# Designing a minibinder for a Streptomyces peptidoglycan-binding domain-containing protein

Target sequence: MRPGDRGPQVAELQNRLREIGRWLYSGPSDGDYTDRVAYSVAYYQSYMGVHGDPTGVYGPNTRKLLEAQTSGRDRDHGRGHGRGHR

Starting minibinder: MDLKKIIKLLSDFIDELSAFDDSGFPKEEKKNAIANLKVILSFLQKAEKNGDEELAEFIVDELQKLMKKYMKEYPESGYTDPMAKFLEKLLRQ

Co-folded model of the target and the binder:
């Protein structure tokens, strides 16, 4: 996924980025892959040392690591954090 | 804000950090900090090129917060004064 993409998969990404921390992403899960989302993805890639995906592009390598660390749930909807996802 | 000046200031600061080898800032943390600053620089340049003022303002705000965090976490590093000077220049933009 990359800037300009829209849909429920982008909303899931936004949830996962926010789950990592508000310092990484504190925006809405509106399903819009903006340059703001691309910035958070690029920062995550740098912070975690992800290789193989273009900077700011949510590719297979970034997804694999982010999905291993997160549940993809929207924290504001009161589902448990899913801390057992690992 | 003068985005071209901020970009130059950040670029020069990254070069200074990359060249300056000191104690008090753990080597692995310094590598991570430089990598993070380079990402910030790249997206700030993109925002400037595209005229995306909202993204640029957000990134500059995030940069200020990050510099304050580094100064708090590494108060004994040889970079505290350079970081403070950079932050002062950044705030004036």
């Amino acid at each position: 996924m990359r800037p300009g993409d829209r849909g429920p998969q982008v909303a899931e990404l936004q949830n996962r980025l926010r789950e990592i921390g508000r310092w990484l992403y504190s925006g809405p899960s509106d399903g819009d892959y903006t340059d703001r989302v691309a910035y958070s993805v690029a920062y995550y890639q740098s912070y975690m040392g992800v290789h193989g995906d273009p900077t700011g592009v949510y590719g297979p390598n970034t997804r694999k690591l982010l999905e291993a660390q997160t549940s993809g749930r929207d924290r504001d909807h009161g589902r448990g954090h899913g801390r057992g996802h690992r | 804000m003068d985005l071209k000046k901020i970009i130059k200031l950040l670029s020069d600061f990254i070069d200074e950090l990359s060249a300056f080898d000191d104690s008090g800032f753990p080597k692995e943390e310094k590598k991570n900090a430089i990598a993070n600053l380079k990402v910030i620089l790249s997206f700030l340049q993109k925002a400037e090129k595209n005229g995306d003022e909202e993204l640029a303002e957000f990134i500059v705000d995030e940069l200020q917060k990050l510099m304050k965090k580094y100064m708090k976490e590494y108060p004994e590093s040889g970079y505290t004064d350079p970081m403070a000077k950079f932050l002062e220049k950044l705030l004036r933009q």

All structures and binding outcomes here are a computer model's predictions, not measurements.

## Step 1: L55Q and L66M

What do L55Q and L66M, both in the binder's third helix, do to the starting design? They bring a predicted loss, and the starting design remains the template for further mutations. Binder Leu55 rests against target Asp35, while Leu66 only grazes target Tyr43. The variant cannot be placed reliably on the target, so what the polar glutamine and flexible methionine do is unknown.

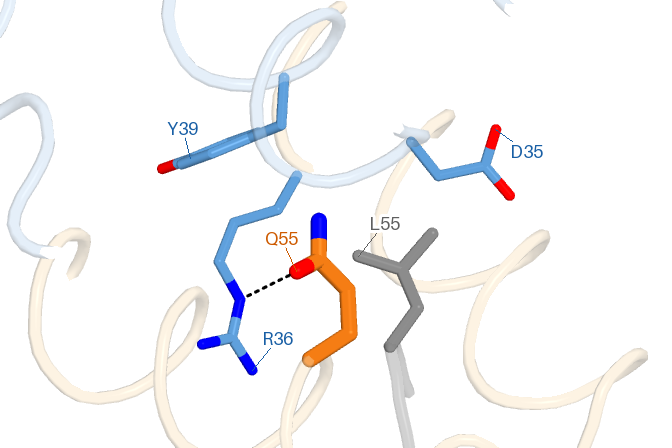
L55Q beside target Asp35, Arg36 and Tyr39, with the old side chain in gray, the new one in orange and target residues in blue. Dashes in these pictures mark polar contacts in a single prediction; the description keeps to bonds found in a majority of the models.

## Step 2: N36M, I40Y and N50H

How do N36M, I40Y and N50H fare in the second helix? They are predicted to be strongly deleterious and are dropped. In the template, binder Asn36 hydrogen-bonds to target Tyr43 and Ser46, Ile40 lies against target Tyr39, and Asn50 hardly reaches the target. The variant has no dependable pose. Methionine cannot reproduce asparagine's hydrogen bonds, and tyrosine may be too bulky at position 40.

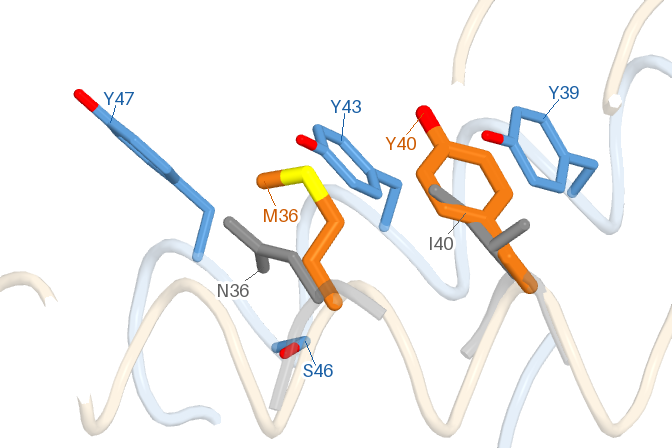
N36M and I40Y laid onto the template's pose, near target Tyr39, Tyr43, Ser46 and Tyr47.

## Step 3: N36P, F43Y and E62Q

What happens with N36P and F43Y in the second helix and E62Q in the third? The result is a predicted gain, and this becomes the template. Binder Pro36 gives up asparagine's hydrogen bonds but sits against target Ser46. The binder's new Tyr43 covers target Ala38, Tyr39 and Ala42, as phenylalanine did.

Binder Glu62 was hardly engaged, whereas Gln62 hydrogen-bonds to target Tyr39 and the backbone of target Trp23, and leans on target Tyr39 and Tyr43. An amide can donate hydrogen bonds where a carboxylate cannot, which may contribute, though the three mutations share the credit.

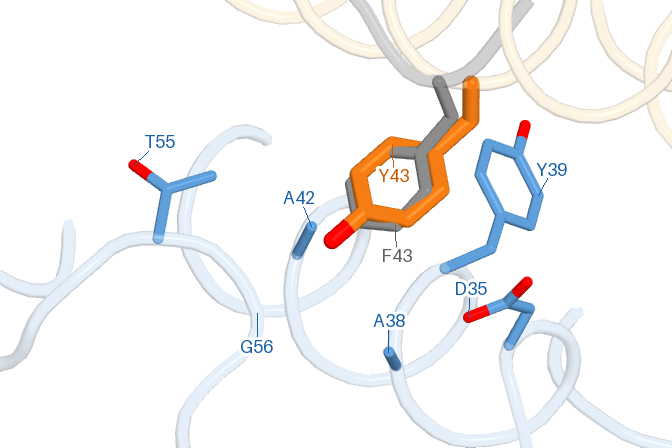
F43Y among target Ala38, Tyr39 and Ala42.

## Step 4: I40F and K46Y

Do I40F and K46Y, two new rings on the second helix, suit the target? By the model, the variant is much less likely to bind, and the template stands. Binder Ile40 now touches target Tyr43, and Lys46 forms a salt bridge with target Asp35. Tyrosine cannot keep that charge pair, and a ring at position 40 may again cause crowding, but no convincing pose emerges to distinguish these explanations.

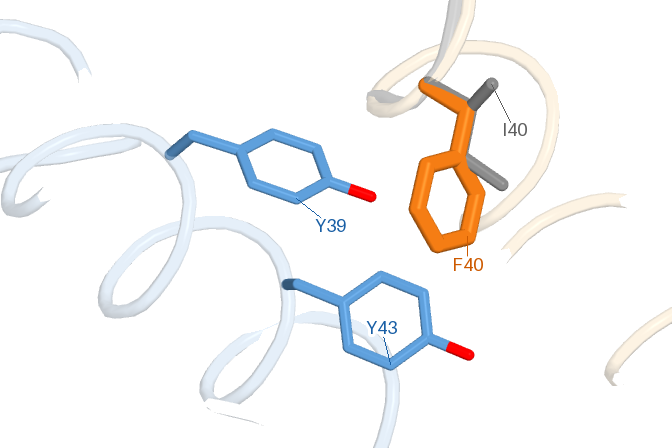
I40F laid onto the template's pose, beside target Tyr39 and Tyr43.

## Step 5: Y43D, F58W and Q62Y

What follows from Y43D, F58W and Q62Y? A large predicted loss follows, so none is kept. Aspartate removes the binder ring covering target Ala38, Tyr39 and Ala42, bringing charge to a largely nonpolar patch. Tryptophan enlarges binder Phe58, which lies against target Trp23, Arg36 and Tyr39, and tyrosine replaces the hydrogen-bonding amide of Gln62. Any of these could matter, and the model finds no trustworthy placement.

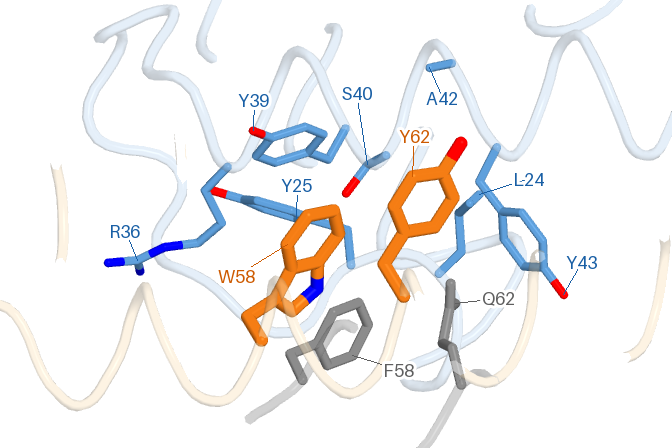
F58W and Q62Y near target Tyr25, Arg36, Tyr39 and Tyr43.

## Step 6: A35P and K65L

How does the binder respond to A35P in the second helix and K65L in the third? The pair is predicted to be beneficial and joins the template. Binder Ala35 only brushed target Ser46, while Pro35 makes a backbone hydrogen bond with it. Lys65 had no lasting contact, but Leu65 settles against target Arg22 and Trp23, plausibly because its nonpolar side chain suits the indole ring.

Binder Leu66 and Lys69 also reach target Trp23, and Gln62 trades its hydrogen bond with target Tyr39 for one with Ser26. The binder thus engages this target loop more fully.

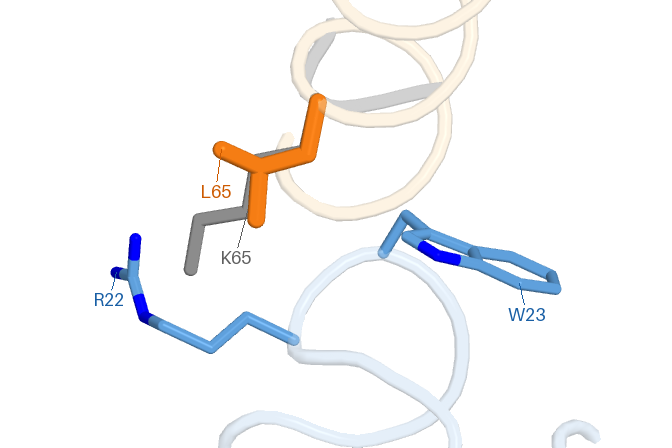
K65L beside target Arg22 and Trp23, with the old binder laid onto the new pose.

## Step 7: V39Q, Q62W and L65Q

Where do V39Q, Q62W and L65Q lead? They lead to a predicted loss and are discarded. The binder adopts a different pose. Its residue 39 moves from target Ala42 to Thr55, Trp62 meets target Ala42, Tyr43 and Ser46, and Gln65 lands on target Tyr47. Positions 62 and 65 have both left the target loop around Arg22 and Trp23, suggesting that glutamine and leucine helped anchor the binder there.

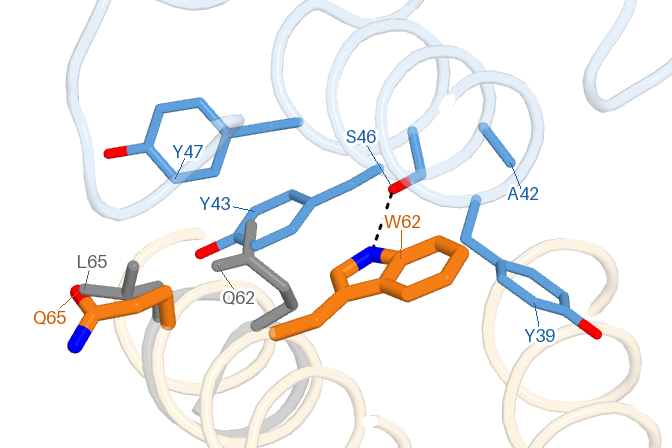
Q62W and L65Q near target Ala42, Tyr43, Ser46 and Tyr47, with the old binder laid onto the new pose.

## Step 8: I40V, F58Y and L66F

What about the conservative mutations I40V, F58Y and L66F? The model finds this variant more likely to bind, making it the new template. Binder Val40 still reaches target Tyr39 and Tyr43. Tyr58 stays against target Arg36 and exchanges packing on target Tyr25 and Tyr39 for a hydrogen bond to the backbone of target Ser26, something its hydroxyl allows.

Binder Phe66 keeps leucine's contacts with target Trp23 and Tyr43 and adds Tyr47, placing a ring among rings. These additions may outweigh what slips away, including binder Leu65's contact with target Arg22.

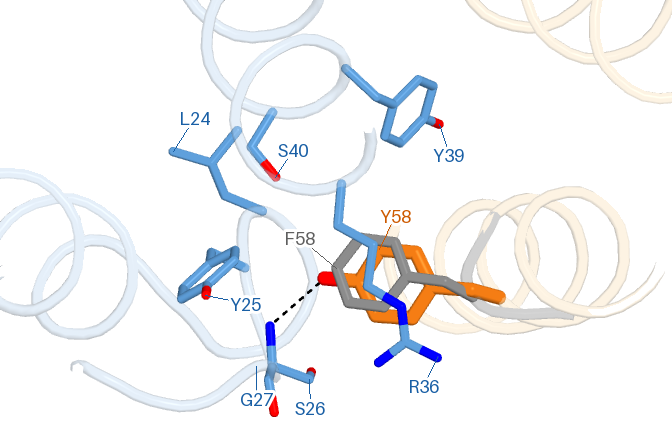
F58Y near target Tyr25, Ser26, Arg36 and Tyr39.

## Step 9: K31R and I59G

What is the effect of K31R, in a binder loop, with I59G in the third helix? They are predicted to be highly deleterious, leaving the template unchanged. Binder Lys31 lay against target Tyr47 and Met48, but arginine only skims that region. Gly59 makes a backbone hydrogen bond to target Tyr39 yet has no side chain to replace isoleucine's packing there, and glycine tends to weaken helices. Both binder prolines also lose their packing against target Ser46.

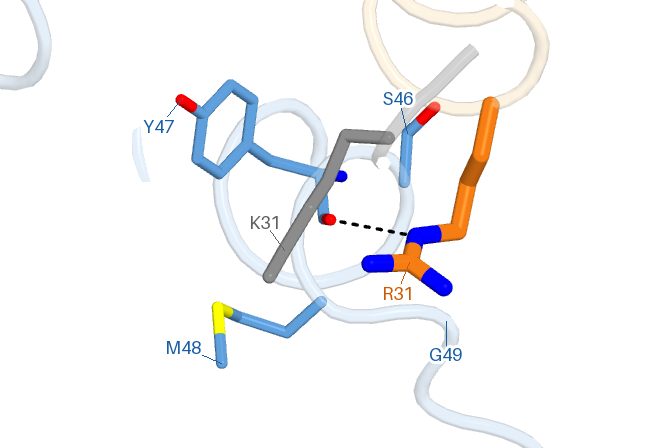
K31R near target Ser46, Tyr47 and Met48, with the old binder laid onto the new pose.

## Step 10: Y43R and I59H

Can Y43R and I59H serve on the second and third helices? The model predicts a large loss, and both are rejected. Binder Tyr43 and Ile59 each press against target Tyr39. Charged arginine and polar histidine probably match that aromatic surface less well, although the variant's pose is too uncertain to show it.

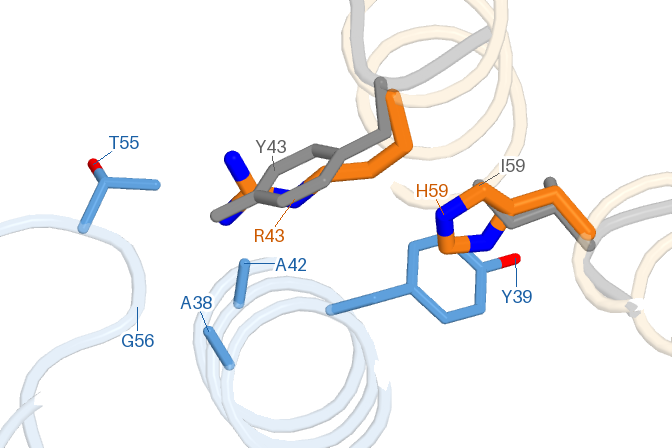
Y43R and I59H laid onto the template's pose, near target Ala38, Tyr39 and Ala42.

## Step 11: P36I, Y58R and Q62Y

How do P36I, Y58R and Q62Y compare with the template? They make binding far less likely, by the model, and are set aside. Binder Pro36 nestles against target Tyr43, Ser46 and Tyr47, while Tyr58 and Gln62 hydrogen-bond to the target loop. The variant disturbs both areas and yields no reliable complex. Arginine at position 58 could also be repelled by target Arg36.

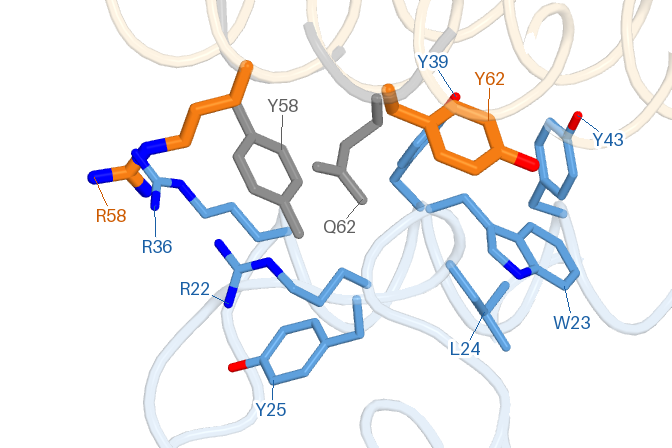
Q62Y and Y58R laid onto the template's pose, near target Arg22, Trp23, Arg36 and Tyr39.

## Step 12: P35K, Y58F and L65W

What if P35K and L65W accompany the reversal Y58F? The outcome is a predicted loss, so the template holds. Binder Lys35 meets target Ser46 through a backbone hydrogen bond in place of proline's packing, and Trp65 touches target Arg22 as well as Trp23. Phe58 regains target Tyr25 and Tyr39 but loses the hydrogen bond to Ser26, while binder Gln62 shifts its backbone bond from target Trp23 to Tyr25. The extra packing may not compensate for these altered hydrogen bonds.

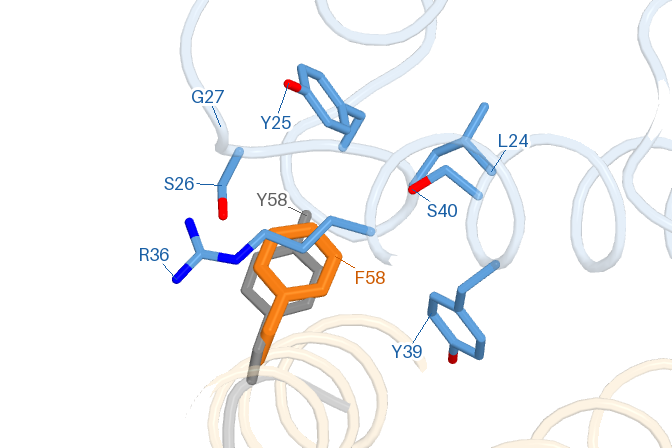
Y58F near target Tyr25, Ser26, Arg36 and Tyr39.

## Step 13: V39I, V40I and F66M

Does exchanging nonpolar side chains through V39I, V40I and F66M matter? It is predicted to be deleterious, and the exchanges are not kept. Binder Ile39 adds target Ser46 to its Ala42 contact, and Ile40 touches the same tyrosines as valine. Met66, however, scarcely reaches target Trp23 and Tyr43 and loses Tyr47. Removing the phenylalanine ring is the likeliest cause, though it is not tested alone.

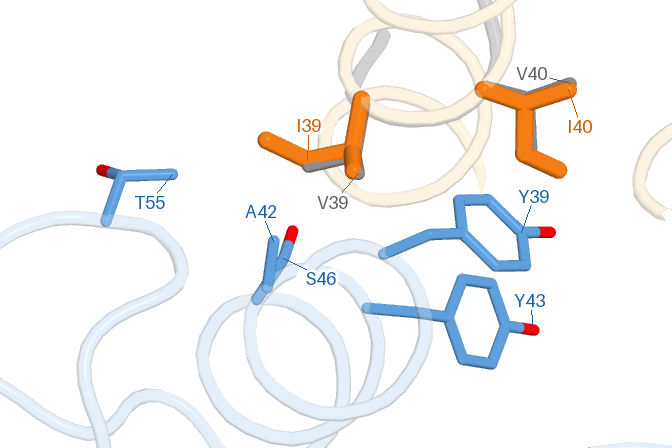
V39I and V40I near target Tyr39, Ala42, Tyr43 and Ser46.

## Step 14: Y43V, Q62S and Y70D

What comes of the smaller side chains in Y43V, Q62S and Y70D? A large predicted loss rules them out. Binder Val43 retains target Tyr39 but no longer covers Ala38 and Ala42. Ser62 appears too short for glutamine's hydrogen bonds to target Ser26 and the backbone of Arg22 and Trp23. Binder position 70, in the third helix, makes no persistent contact either way.

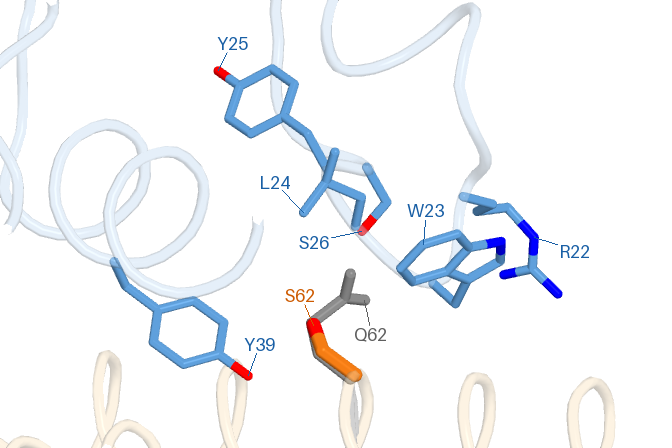
Q62S near target Arg22, Trp23, Ser26 and Tyr39.

## Step 15: K31R, P36G and L65E

How does K31R fare alongside P36G and L65E? This variant is less likely to bind, by the model, and is not carried forward. Binder Arg31 again makes only glancing contact. Gly36 lacks the ring that fitted against target Tyr43, Ser46 and Tyr47, and largely disengages. Glu65 still touches target Trp23, though a charged side chain probably suits it less than leucine does.

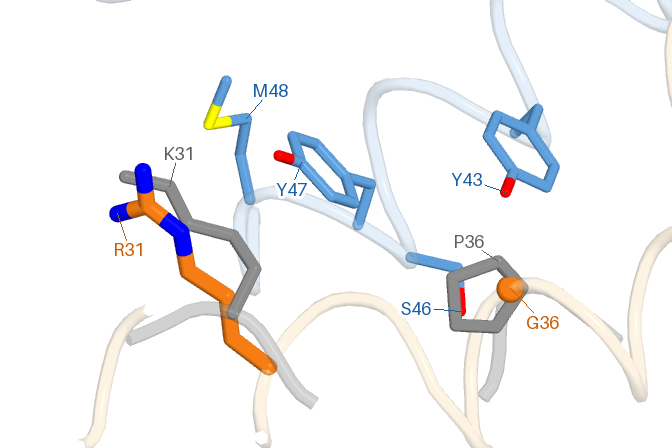
P36G and K31R near target Tyr43, Ser46, Tyr47 and Met48.

## Step 16: D2N, E53M and E54D

What do D2N, near the binder's N-terminus, and E53M and E54D, in its third helix, achieve? They give a predicted gain and enter the template. The contacts do not explain it: binder positions 2 and 53 have no stable target partner, and position 54 only grazes target Arg36 before and after. The binder loses some negative charge, but whether that matters is unknown.

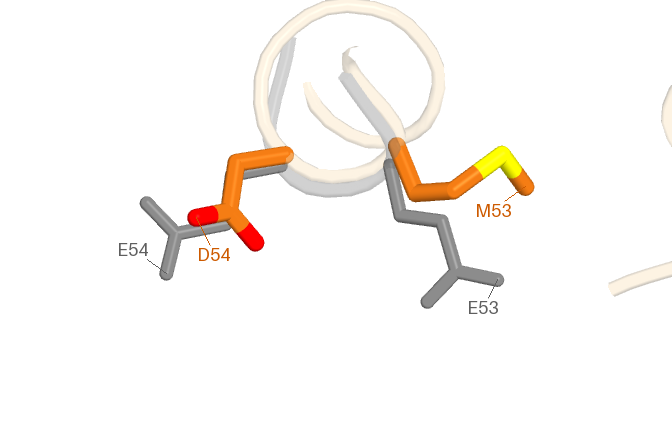
E54D and E53M, with no target residue close enough to be drawn.

## Step 17: M71E and L90M

And M71E in the third helix with L90M in the fourth? These are predicted to be deleterious, so the template stays. Neither position holds a contact with the target, before or after. Binder Asn32 and Lys69 even gain contacts with target Tyr47, leaving the loss unexplained at the interface. An effect on the binder's own packing is possible.

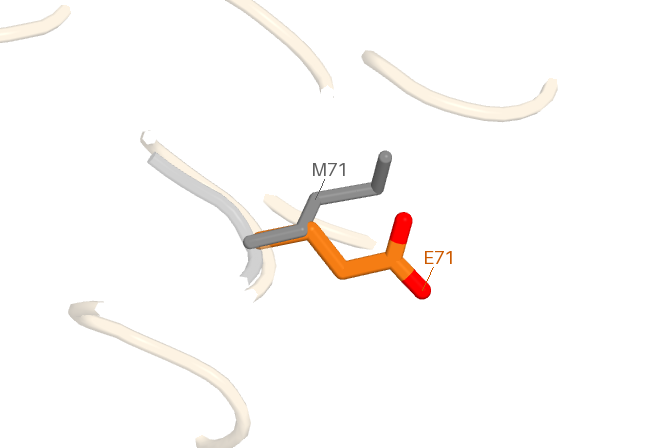
M71E, with no target residue close enough to be drawn.

## Step 18: P36R, Y58H and F66W

What results from P36R, Y58H and F66W? The model makes binding much less likely, and the mutations are dropped. The binder's Arg36 keeps proline's partners. His58 hydrogen-bonds to target Arg36 instead of Ser26, and Trp66, perhaps too large, leaves target Trp23 and Tyr47 and only brushes Tyr43. Binder Gln62 also loses its bonds to target Arg22 and Ser26. A regained salt bridge between binder Lys46 and target Asp35 apparently cannot offset the looser hold on the loop.

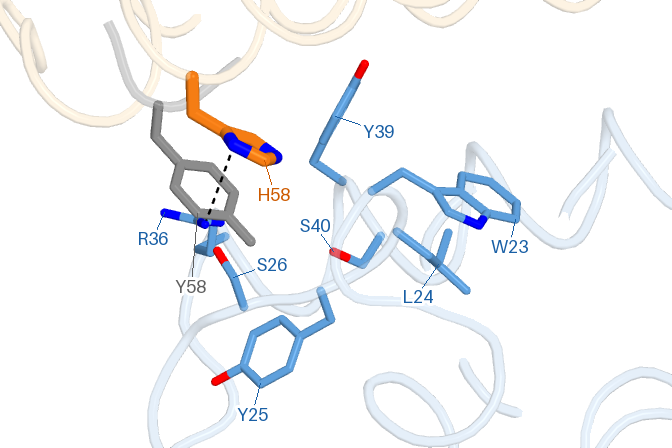
Y58H near target Ser26, Arg36 and Tyr39.

## Step 19: A19N and M67L

How do A19N in the first helix and M67L in the third turn out? They produce a large predicted loss and are rejected. Neither position touches the target consistently, and the modest shifts around target Ser46 and Tyr47 do not account for the result. Asparagine's weaker helix preference or altered internal packing might be responsible.

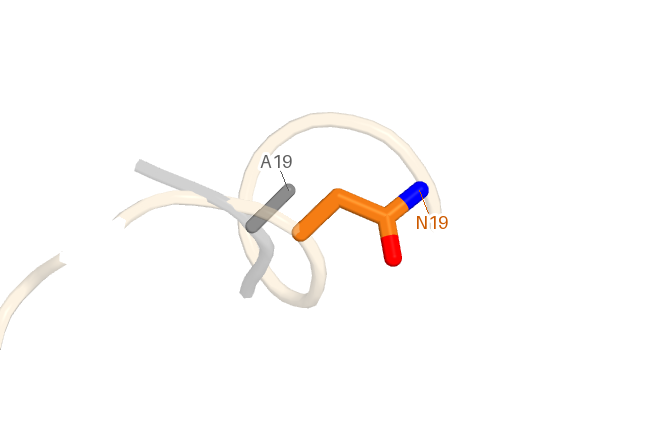
A19N, with no target residue close enough to be drawn.

## What the predictions favor

The best design is the template from step 16, which accumulates the mutations of steps 3, 6, 8 and 16. It has a confidently modelled interface and is predicted to be far more likely to bind than the starting design.

Final sequence: MNLKKIIKLLSDFIDELSAFDDSGFPKEEKKNAIPPLKVVLSYLQKAEKNGDMDLAEYIVDQLQLFMKKYMKEYPESGYTDPMAKFLEKLLRQ

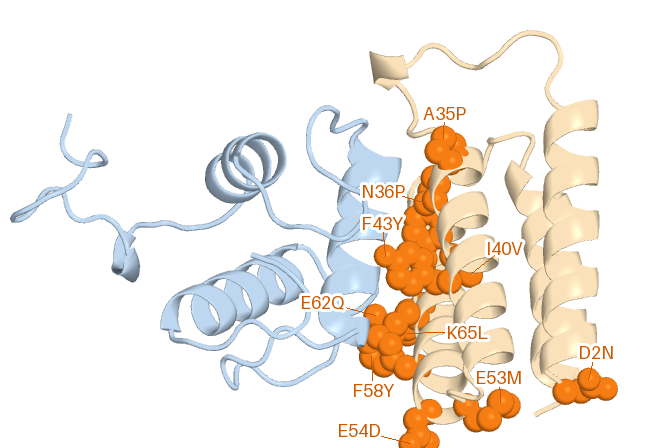
The final complex, with the target in pale blue, the binder in pale orange and side chains that differ from the start as orange spheres.

Mutations always came in groups, so each preference is an inference. Along the target helix, the predictions favor a binder aromatic ring at position 43 over target Ala38, Tyr39 and Ala42, with compact nonpolar Val39, Val40 and Ile59 nearby. Binder Pro35 and Pro36 fit around target Ser46, Lys31 lies on target Tyr47, and Leu55 meets target Asp35 and Arg36.

At the target loop from Arg22 to Ser26, they favor hydrogen bonds from binder Gln62 and Tyr58. Binder Leu65, Phe66 and Lys69 gather around target Trp23, with Phe66 also reaching target Tyr43 and Tyr47.

In the binder, the predictions argue against rings at position 40, small or charged residues at 43, glycine or histidine at 59, and arginine at 31. They also disfavor replacing Pro36, Tyr58, Gln62, Leu65 or Phe66 with the alternatives tried. Even positions away from the target, such as 19, 67, 71 and 90, should not be assumed free to change.